Interviewer: A phenylalanine juts from a loop on our target, an acylphosphatase from Bacteroidota, just ahead of a helix bearing a histidine and two lysines. The binder is a nanobody, and both chains are numbered sequentially, without antibody conventions.

Target: MKAVKISVRGKVQGVFFRASAKHQAKSLSLVGWCRNEADGSVLINIEGKEQDVNDFIDWCSLGPELSKVEEVMVELIPVTQGFEDFEIRR

Starting nanobody: QVQLVETGGGSVQAGDSLTLSCAASERINSNYLLGWYRQVPGKEREPVAALDVLDGSTNYADSVEGRFTISRDNAKNTMYLRMSSLKPEDTAVYYCAAQELIGPTRQITYWGQGTQVTVSS

The predicted pose of the binder on its target:
């Protein structure tokens, strides 16, 4: 099990990044949340099997079609086991 | 592979309603995130609405929330955009799209040809 906090920067808000991230996370059986940040970034907290977490991080560098991802910053965090699903937060 | 065809565009007056349809050539399954996008000449294509086939959830651009509804009919392999309270600012070419996950880190987006919506004041 692995958990990370991911900050994605670039043209990433207003392009369905959070909707795409939720779809990707659920497809990889990952749990957690994502939200838009006031500085224009998307913040993502995910946890699950290590390979699936690593695959999700790789996907973040591509993003949805209309996005332009410029930076992906990843921080390892403790696994909480406090999530049952992946959700979009405000 | 997946071909998308939009229909239902046209010219209407401000305040009118219009429903766009998007027929898919192949079965749409839980690997897809479906969407409507629009483009005004000279501007970038922008997202309007999305529907996640995996869990049925929807998301909308702020400018259309409360006025537009995305939906689909699984039996007919068709998605819809019901547009109400239309404004001149909604004038654009509307595209349907289907984003398919084809691997753990890979995706392909299929686009329709677009349908014009013109809203007169």
């Amino acid at each position: 099990m692995k958990a990370v906090k991911i900050s994605v920067r670039g043209k990433v808000q207003g392009v369905f990044f959070r909707a795409s991230a939720k779809h990707q996370a659920k497809s990889l059986s990952l749990v957690g949340w994502c939200r838009n940040e006031a500085d224009g970034s998307v913040l993502i907290n995910i946890e699950g099997k290590e390979q699936d977490v690593n695959d999700f991080i790789d996907w973040c560098s591509l993003g949805p079609e209309l996005s332009k991802v410029e930076e992906v910053m990843v921080e390892l965090i403790p696994v909480t086991q406090g999530f049952e699903d992946f959700e979009i937060r405000r | 592979q997946v071909q998308l065809v939009e229909t239902g565009g046209g010219s209407v007056q401000a305040g009118d309603s219009l429903t766009l349809s998007c027929a898919a050539s192949e079965r749409i399954n839980s690997n897809y995130l479906l969407g409507w996008y629009r483009q005004v000449p000279g501007k970038e294509r922008e997202p309007v609405a999305a529907l996640d086939v995996l869990d049925g959830s929807t998301n909308y651009a702020d400018s259309v929330e409360g006025r537009f509804t995305i939906s689909r009919d699984n039996a007919k392999n068709t998605m819809y955009l019901r547009m109400s309270s239309l404004k001149p600012e909604d004038t654009a070419v509307y595209y349907c799209a289907a984003q398919e996950l084809i691997g753990p880190t890979r995706q392909i987006t299929y686009w329709g040809q677009g349908t014009q919506v013109t809203v007169s004041s």

How do they meet?

Designer: The nanobody's framework and CDR2 cover that phenylalanine, target F16. CDR1 and CDR2 face the helix around target H23, while CDR3 reaches toward target W59 and E65. Every structure and binding outcome here is a prediction, with no measurement behind it.

Interviewer: What does L33F do in the nanobody's CDR1?

Designer: Computed binding goes up. Leucine lies against target S20 and H23; phenylalanine also reaches F16 and A19, probably filling the space between loop and helix better. This variant becomes the baseline.

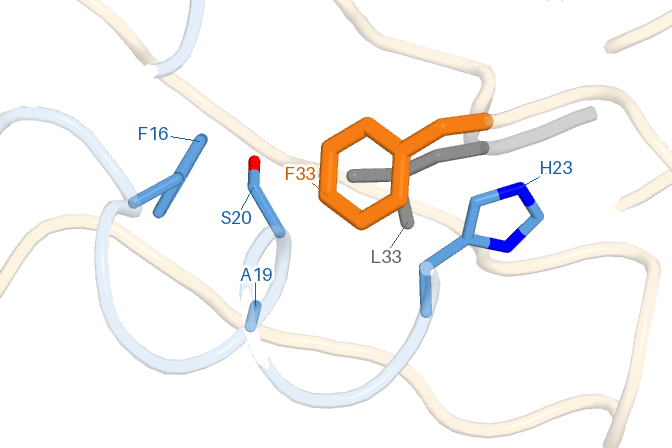
L33F beside target F16, A19, S20 and H23, with the old side chain gray, the new one orange and target residues blue. Throughout, dashed lines are the polar contacts of just the one model drawn; some don't hold up in repeat predictions, and the text doesn't count them.

Interviewer: And S30G/D52N, across CDR1 and CDR2?

Designer: That variant is predicted to bind much more weakly. G30 gains a backbone hydrogen bond to target H23, but N52 lacks the one aspartate makes there, and binder N31 loses its own. Either substitution could be responsible.

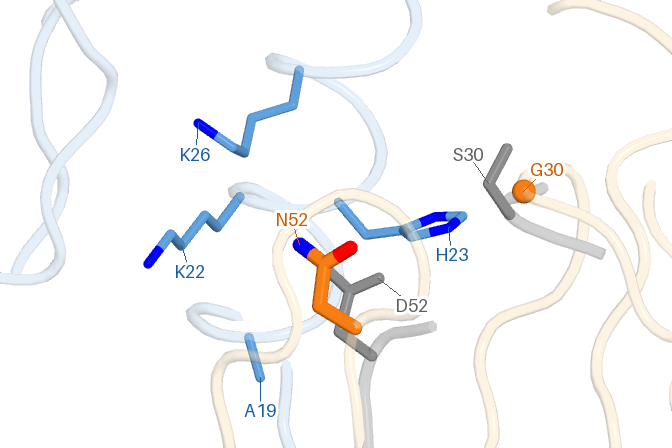
S30G/D52N with target A19, K22, H23 and K26.

Interviewer: What about D52Q alone?

Designer: Computed binding drops sharply. Glutamine hydrogen-bonds to the backbone of target A19 and H23, while binder S57 loses its bond to target K22. A longer, neutral side chain may fit this lysine-rich surface poorly.

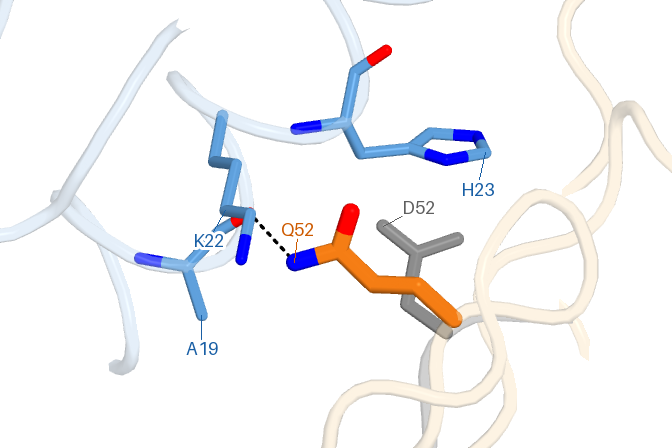
D52Q with target A19, K22 and H23.

Interviewer: How does F33Y fare?

Designer: Predicted binding is far weaker. Tyrosine keeps target A19 and H23 but loses F16 and S20, which suggests there is no comfortable place for its hydroxyl. F33 stays.

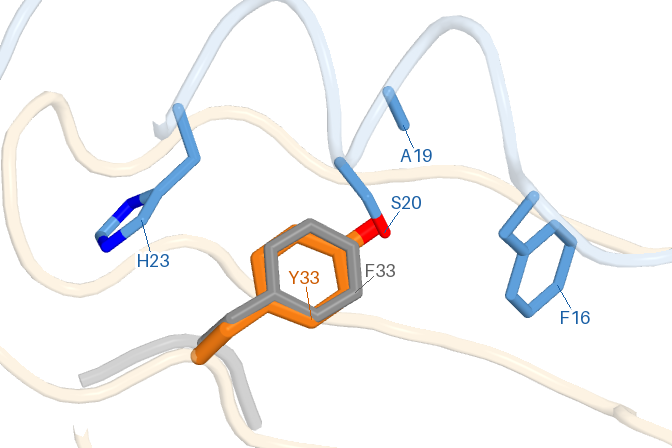
F33Y with target F16, A19, S20 and H23.

Interviewer: What happens with D55G/T105S, in CDR2 and CDR3?

Designer: Computed binding goes down. Binder D55 forms salt bridges with target K22 and K26, whereas glycine offers only a backbone hydrogen bond to K22. Serine at 105 also gives up threonine's packing against the target's D55 and D58. Both losses could matter.

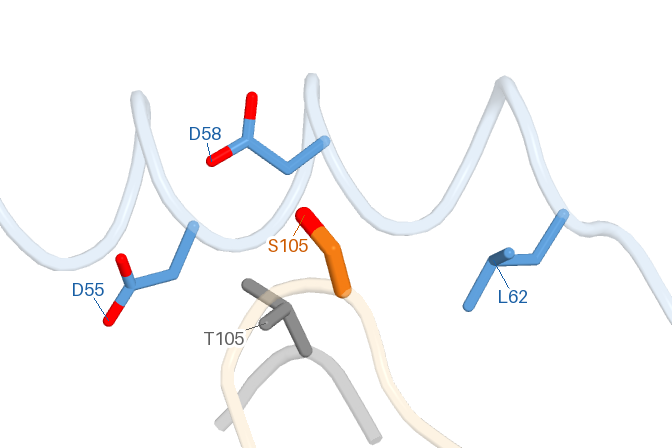
T105S with target D55, D58 and L62.

Interviewer: And Y32F/T105I, in CDR1 and CDR3?

Designer: The pair is predicted to bind more tightly, and both substitutions join the baseline. Position 32 only grazes target H23 either way, and I105 rests on target D55 and D58 as threonine does. The contacts don't explain the gain or show which substitution supplies it.

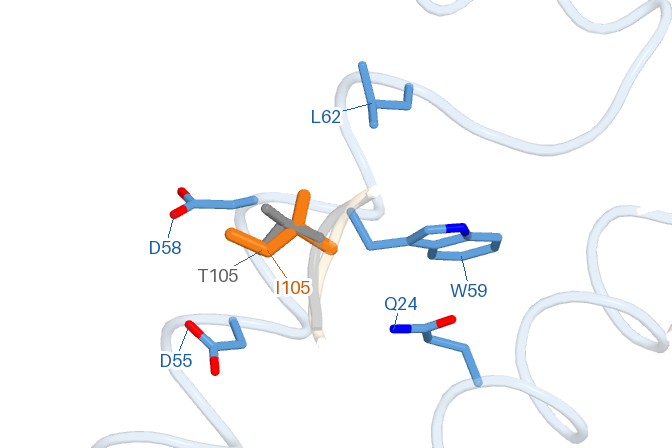
T105I with target Q24, D55, D58, W59 and L62.

Interviewer: Further along CDR3, what does Q107Y do?

Designer: It lowers computed binding. Tyrosine keeps the hydrogen bond to the backbone of target G63 and packs against L62 and G63, but loses glutamine's bond to W59. The extra surface apparently doesn't make up for that.

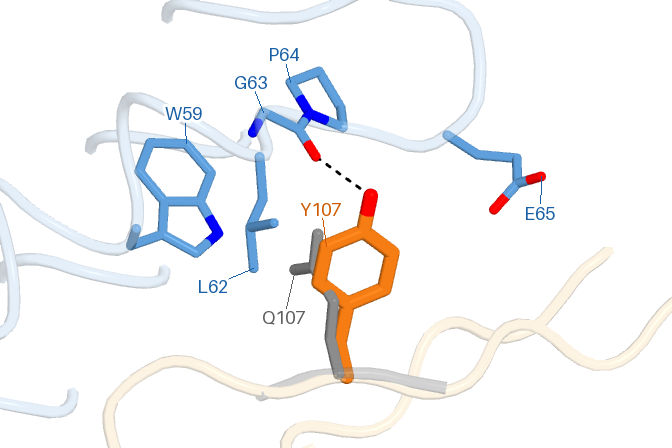
Q107Y with target W59, L62, G63, P64 and E65.

Interviewer: How about A50G in CDR2?

Designer: Computed binding goes down a long way. Alanine's methyl group sits against target F16, and glycine hardly reaches the ring. Binder Y37 picks up contact with F16, but the missing methyl probably leaves a gap, and glycine may loosen the strand.

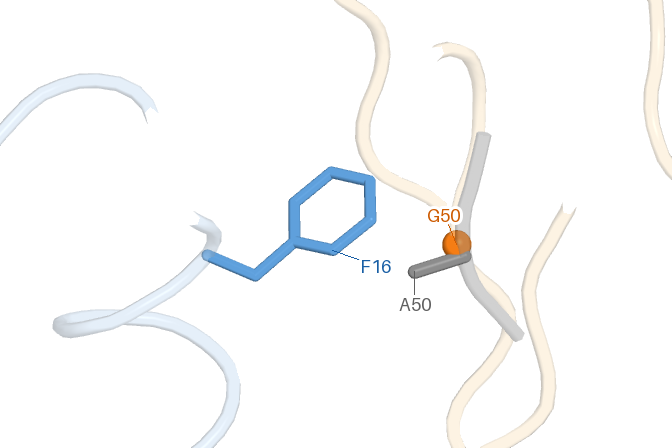
A50G with target F16.

Interviewer: And A50P/L54I, both in CDR2?

Designer: This variant is predicted to bind far more weakly. Proline adds contact with target A19 and isoleucine with H23, yet binder N59 comes off F16 and binder L101 off H23. Proline might distort the strand, though its effect can't be separated from isoleucine's.

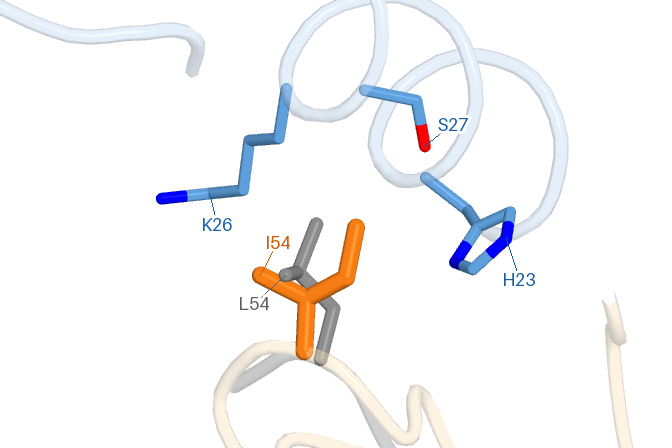
L54I with target H23, K26 and S27.

Interviewer: What comes of N59S, also in CDR2?

Designer: Computed binding is essentially unchanged. Serine keeps target F16 and lets go of A19, while binder D52 gains a salt bridge to target K22. Those shifts may offset each other, and the baseline keeps N59.

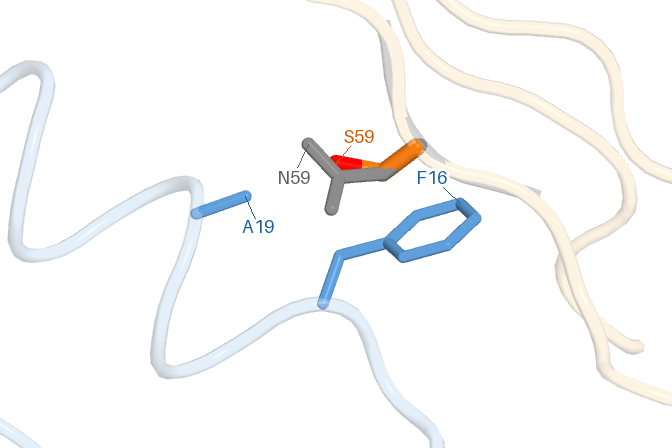
N59S with target F16 and A19.

Interviewer: What does D52S give?

Designer: Weaker predicted binding. Serine still hydrogen-bonds to target H23, so that bond alone seems insufficient. Binder S57 loses its bond to target K22, and CDR3 loses contacts with H23 and Q24. Aspartate's charge and shape may help organize this whole patch.

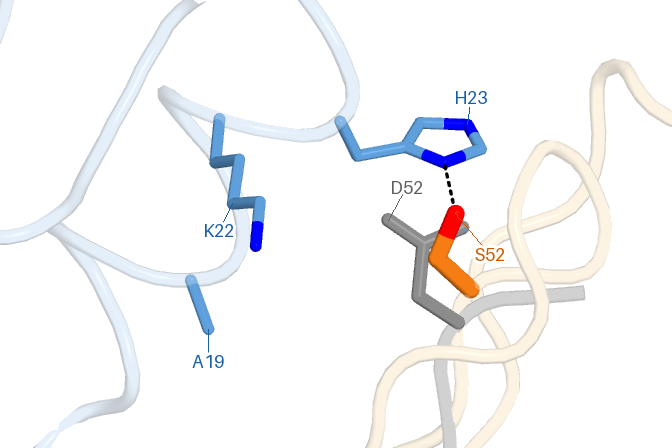
D52S with target A19, K22 and H23.

Interviewer: And I105F/Q107E in CDR3?

Designer: Computed binding falls steeply. F105 touches target D55 but no longer D58, and E107 holds W59 but loses the backbone of G63. Binder P104 also loses its backbone bond to target Q24. Ring bulk, or negative charge on an already acidic surface, could be the cause.

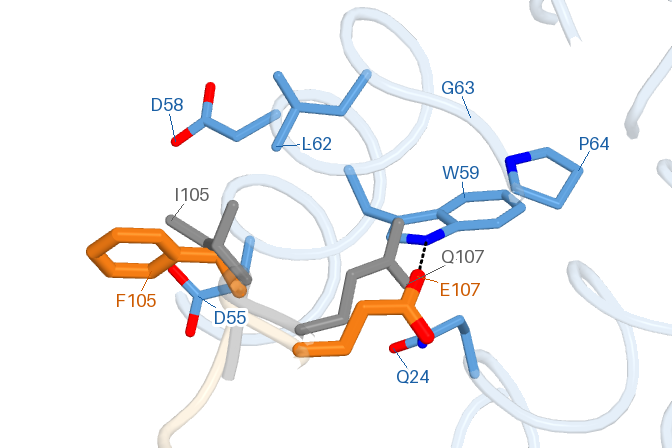
I105F/Q107E with target Q24, D55, D58, W59, L62, G63 and P64.

Interviewer: How does D52Q do on the present baseline?

Designer: Again it is predicted to bind much more weakly. Glutamine now packs against target K22 as well as H23, but the bond from binder S57 to K22 disappears once more. That recurring loss supports the idea that aspartate helps position its neighbors.

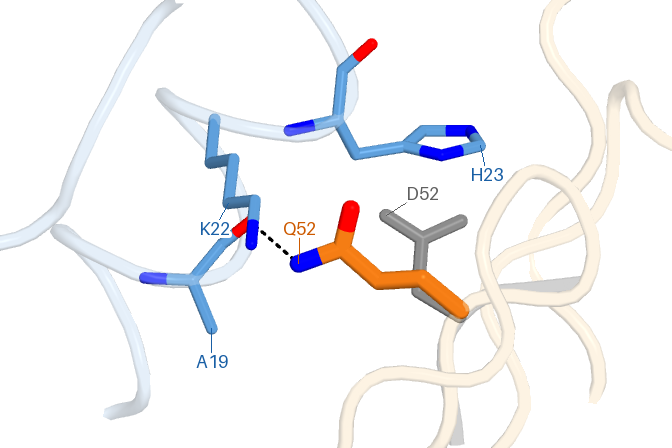
D52Q on this baseline, with target A19, K22 and H23.

Interviewer: What about S30K in CDR1?

Designer: Computed binding stays about level. Serine and lysine both merely brush target H23, so the side chain probably faces mostly solvent. S30 is retained.

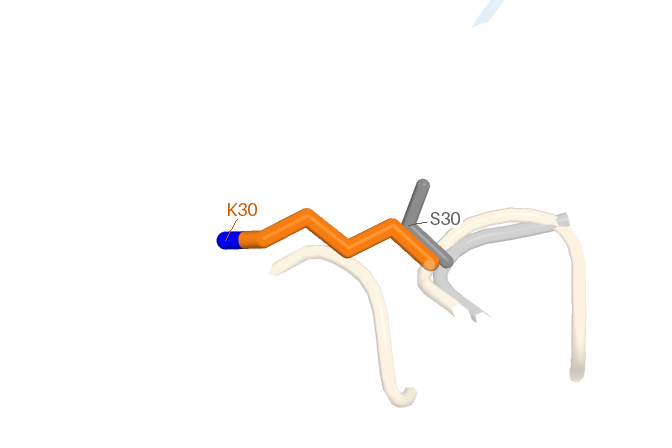
S30K, with no target residue near enough to be drawn.

Interviewer: And A50W/T109V, in CDR2 and CDR3?

Designer: Predicted binding goes down markedly. Tryptophan touches target F16 and S20, but binder N31 and S57 lose their hydrogen bonds to the helix, perhaps through crowding. Valine, lacking threonine's hydroxyl, can't hydrogen-bond to target E65. The two effects aren't separable.

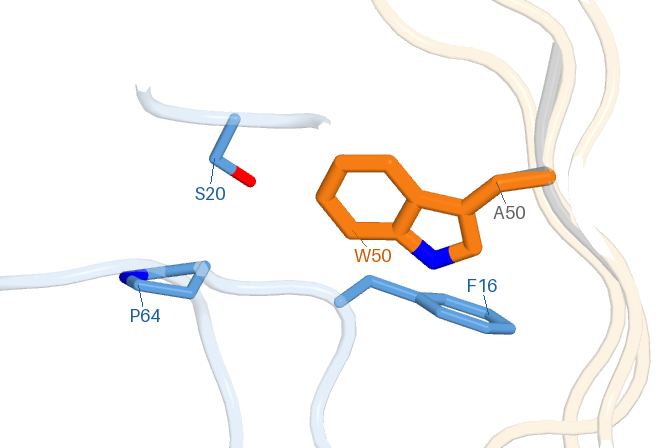
A50W with target F16, S20 and P64.

Interviewer: What does Q99R do in CDR3?

Designer: Computed binding goes up. Glutamine only skims the target loop from G63 to E65. Arginine forms a salt bridge with E65, packs against P64 and E65, and hydrogen-bonds to S20, so its length and charge seem well matched. Binder Y37 also gains a bond to E65, although N31 loses its bond to target H23. R99 enters the baseline.

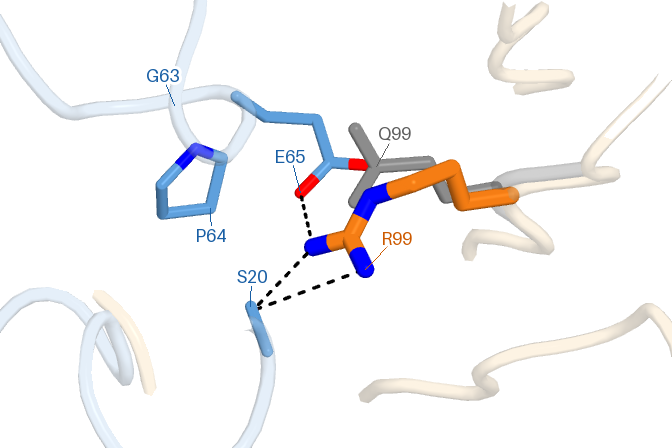
Q99R with target S20, G63, P64 and E65.

Interviewer: And F33H?

Designer: That variant is predicted to bind far more weakly. Histidine keeps only target H23, losing A19 and S20. As with tyrosine, a more polar ring seems ill suited here, so F33 remains.

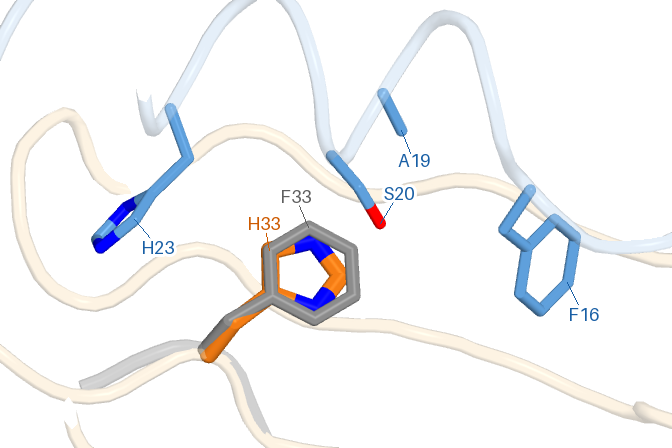
F33H with target F16, A19, S20 and H23.

Interviewer: Which design comes out best overall?

Designer: The one carrying Y32F/L33F/Q99R/T105I. It is predicted to bind much more tightly than the starting nanobody, with a confidently modelled interface.

Final nanobody: QVQLVETGGGSVQAGDSLTLSCAASERINSNFFLGWYRQVPGKEREPVAALDVLDGSTNYADSVEGRFTISRDNAKNTMYLRMSSLKPEDTAVYYCAARELIGPIRQITYWGQGTQVTVSS

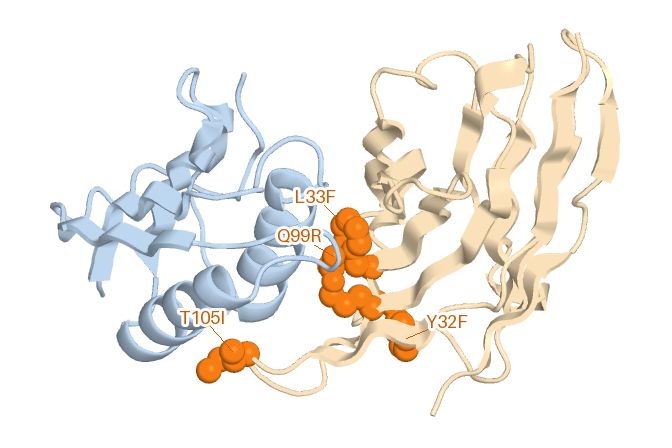
The final complex, with the target pale blue, the binder pale orange and side chains that differ from the start as orange spheres.

Interviewer: So what does this target want from a binder?

Designer: The predictions favor close, nonpolar packing around target F16 and the adjoining helix: alanine at binder position 50 against F16, and phenylalanine at 33 against A19, S20 and H23. For target K22, H23 and K26, they favor aspartate at binder 52 and, less certainly, at 55.

On the acidic side, they favor arginine at 99 for target E65 and glutamine at 107 for W59 and G63. Binder T109 also bonds to E65, and I105 rests on target D55 and D58, though neither is tested alone, and I105 shares its gain with F32. Serine at 59 and lysine at 30 make little difference.

The things to avoid are polar rings at 33, neutral replacements at 52, tyrosine at 107 and glycine at 50. Proline and tryptophan at 50 are suspect too, though each appears only alongside another substitution.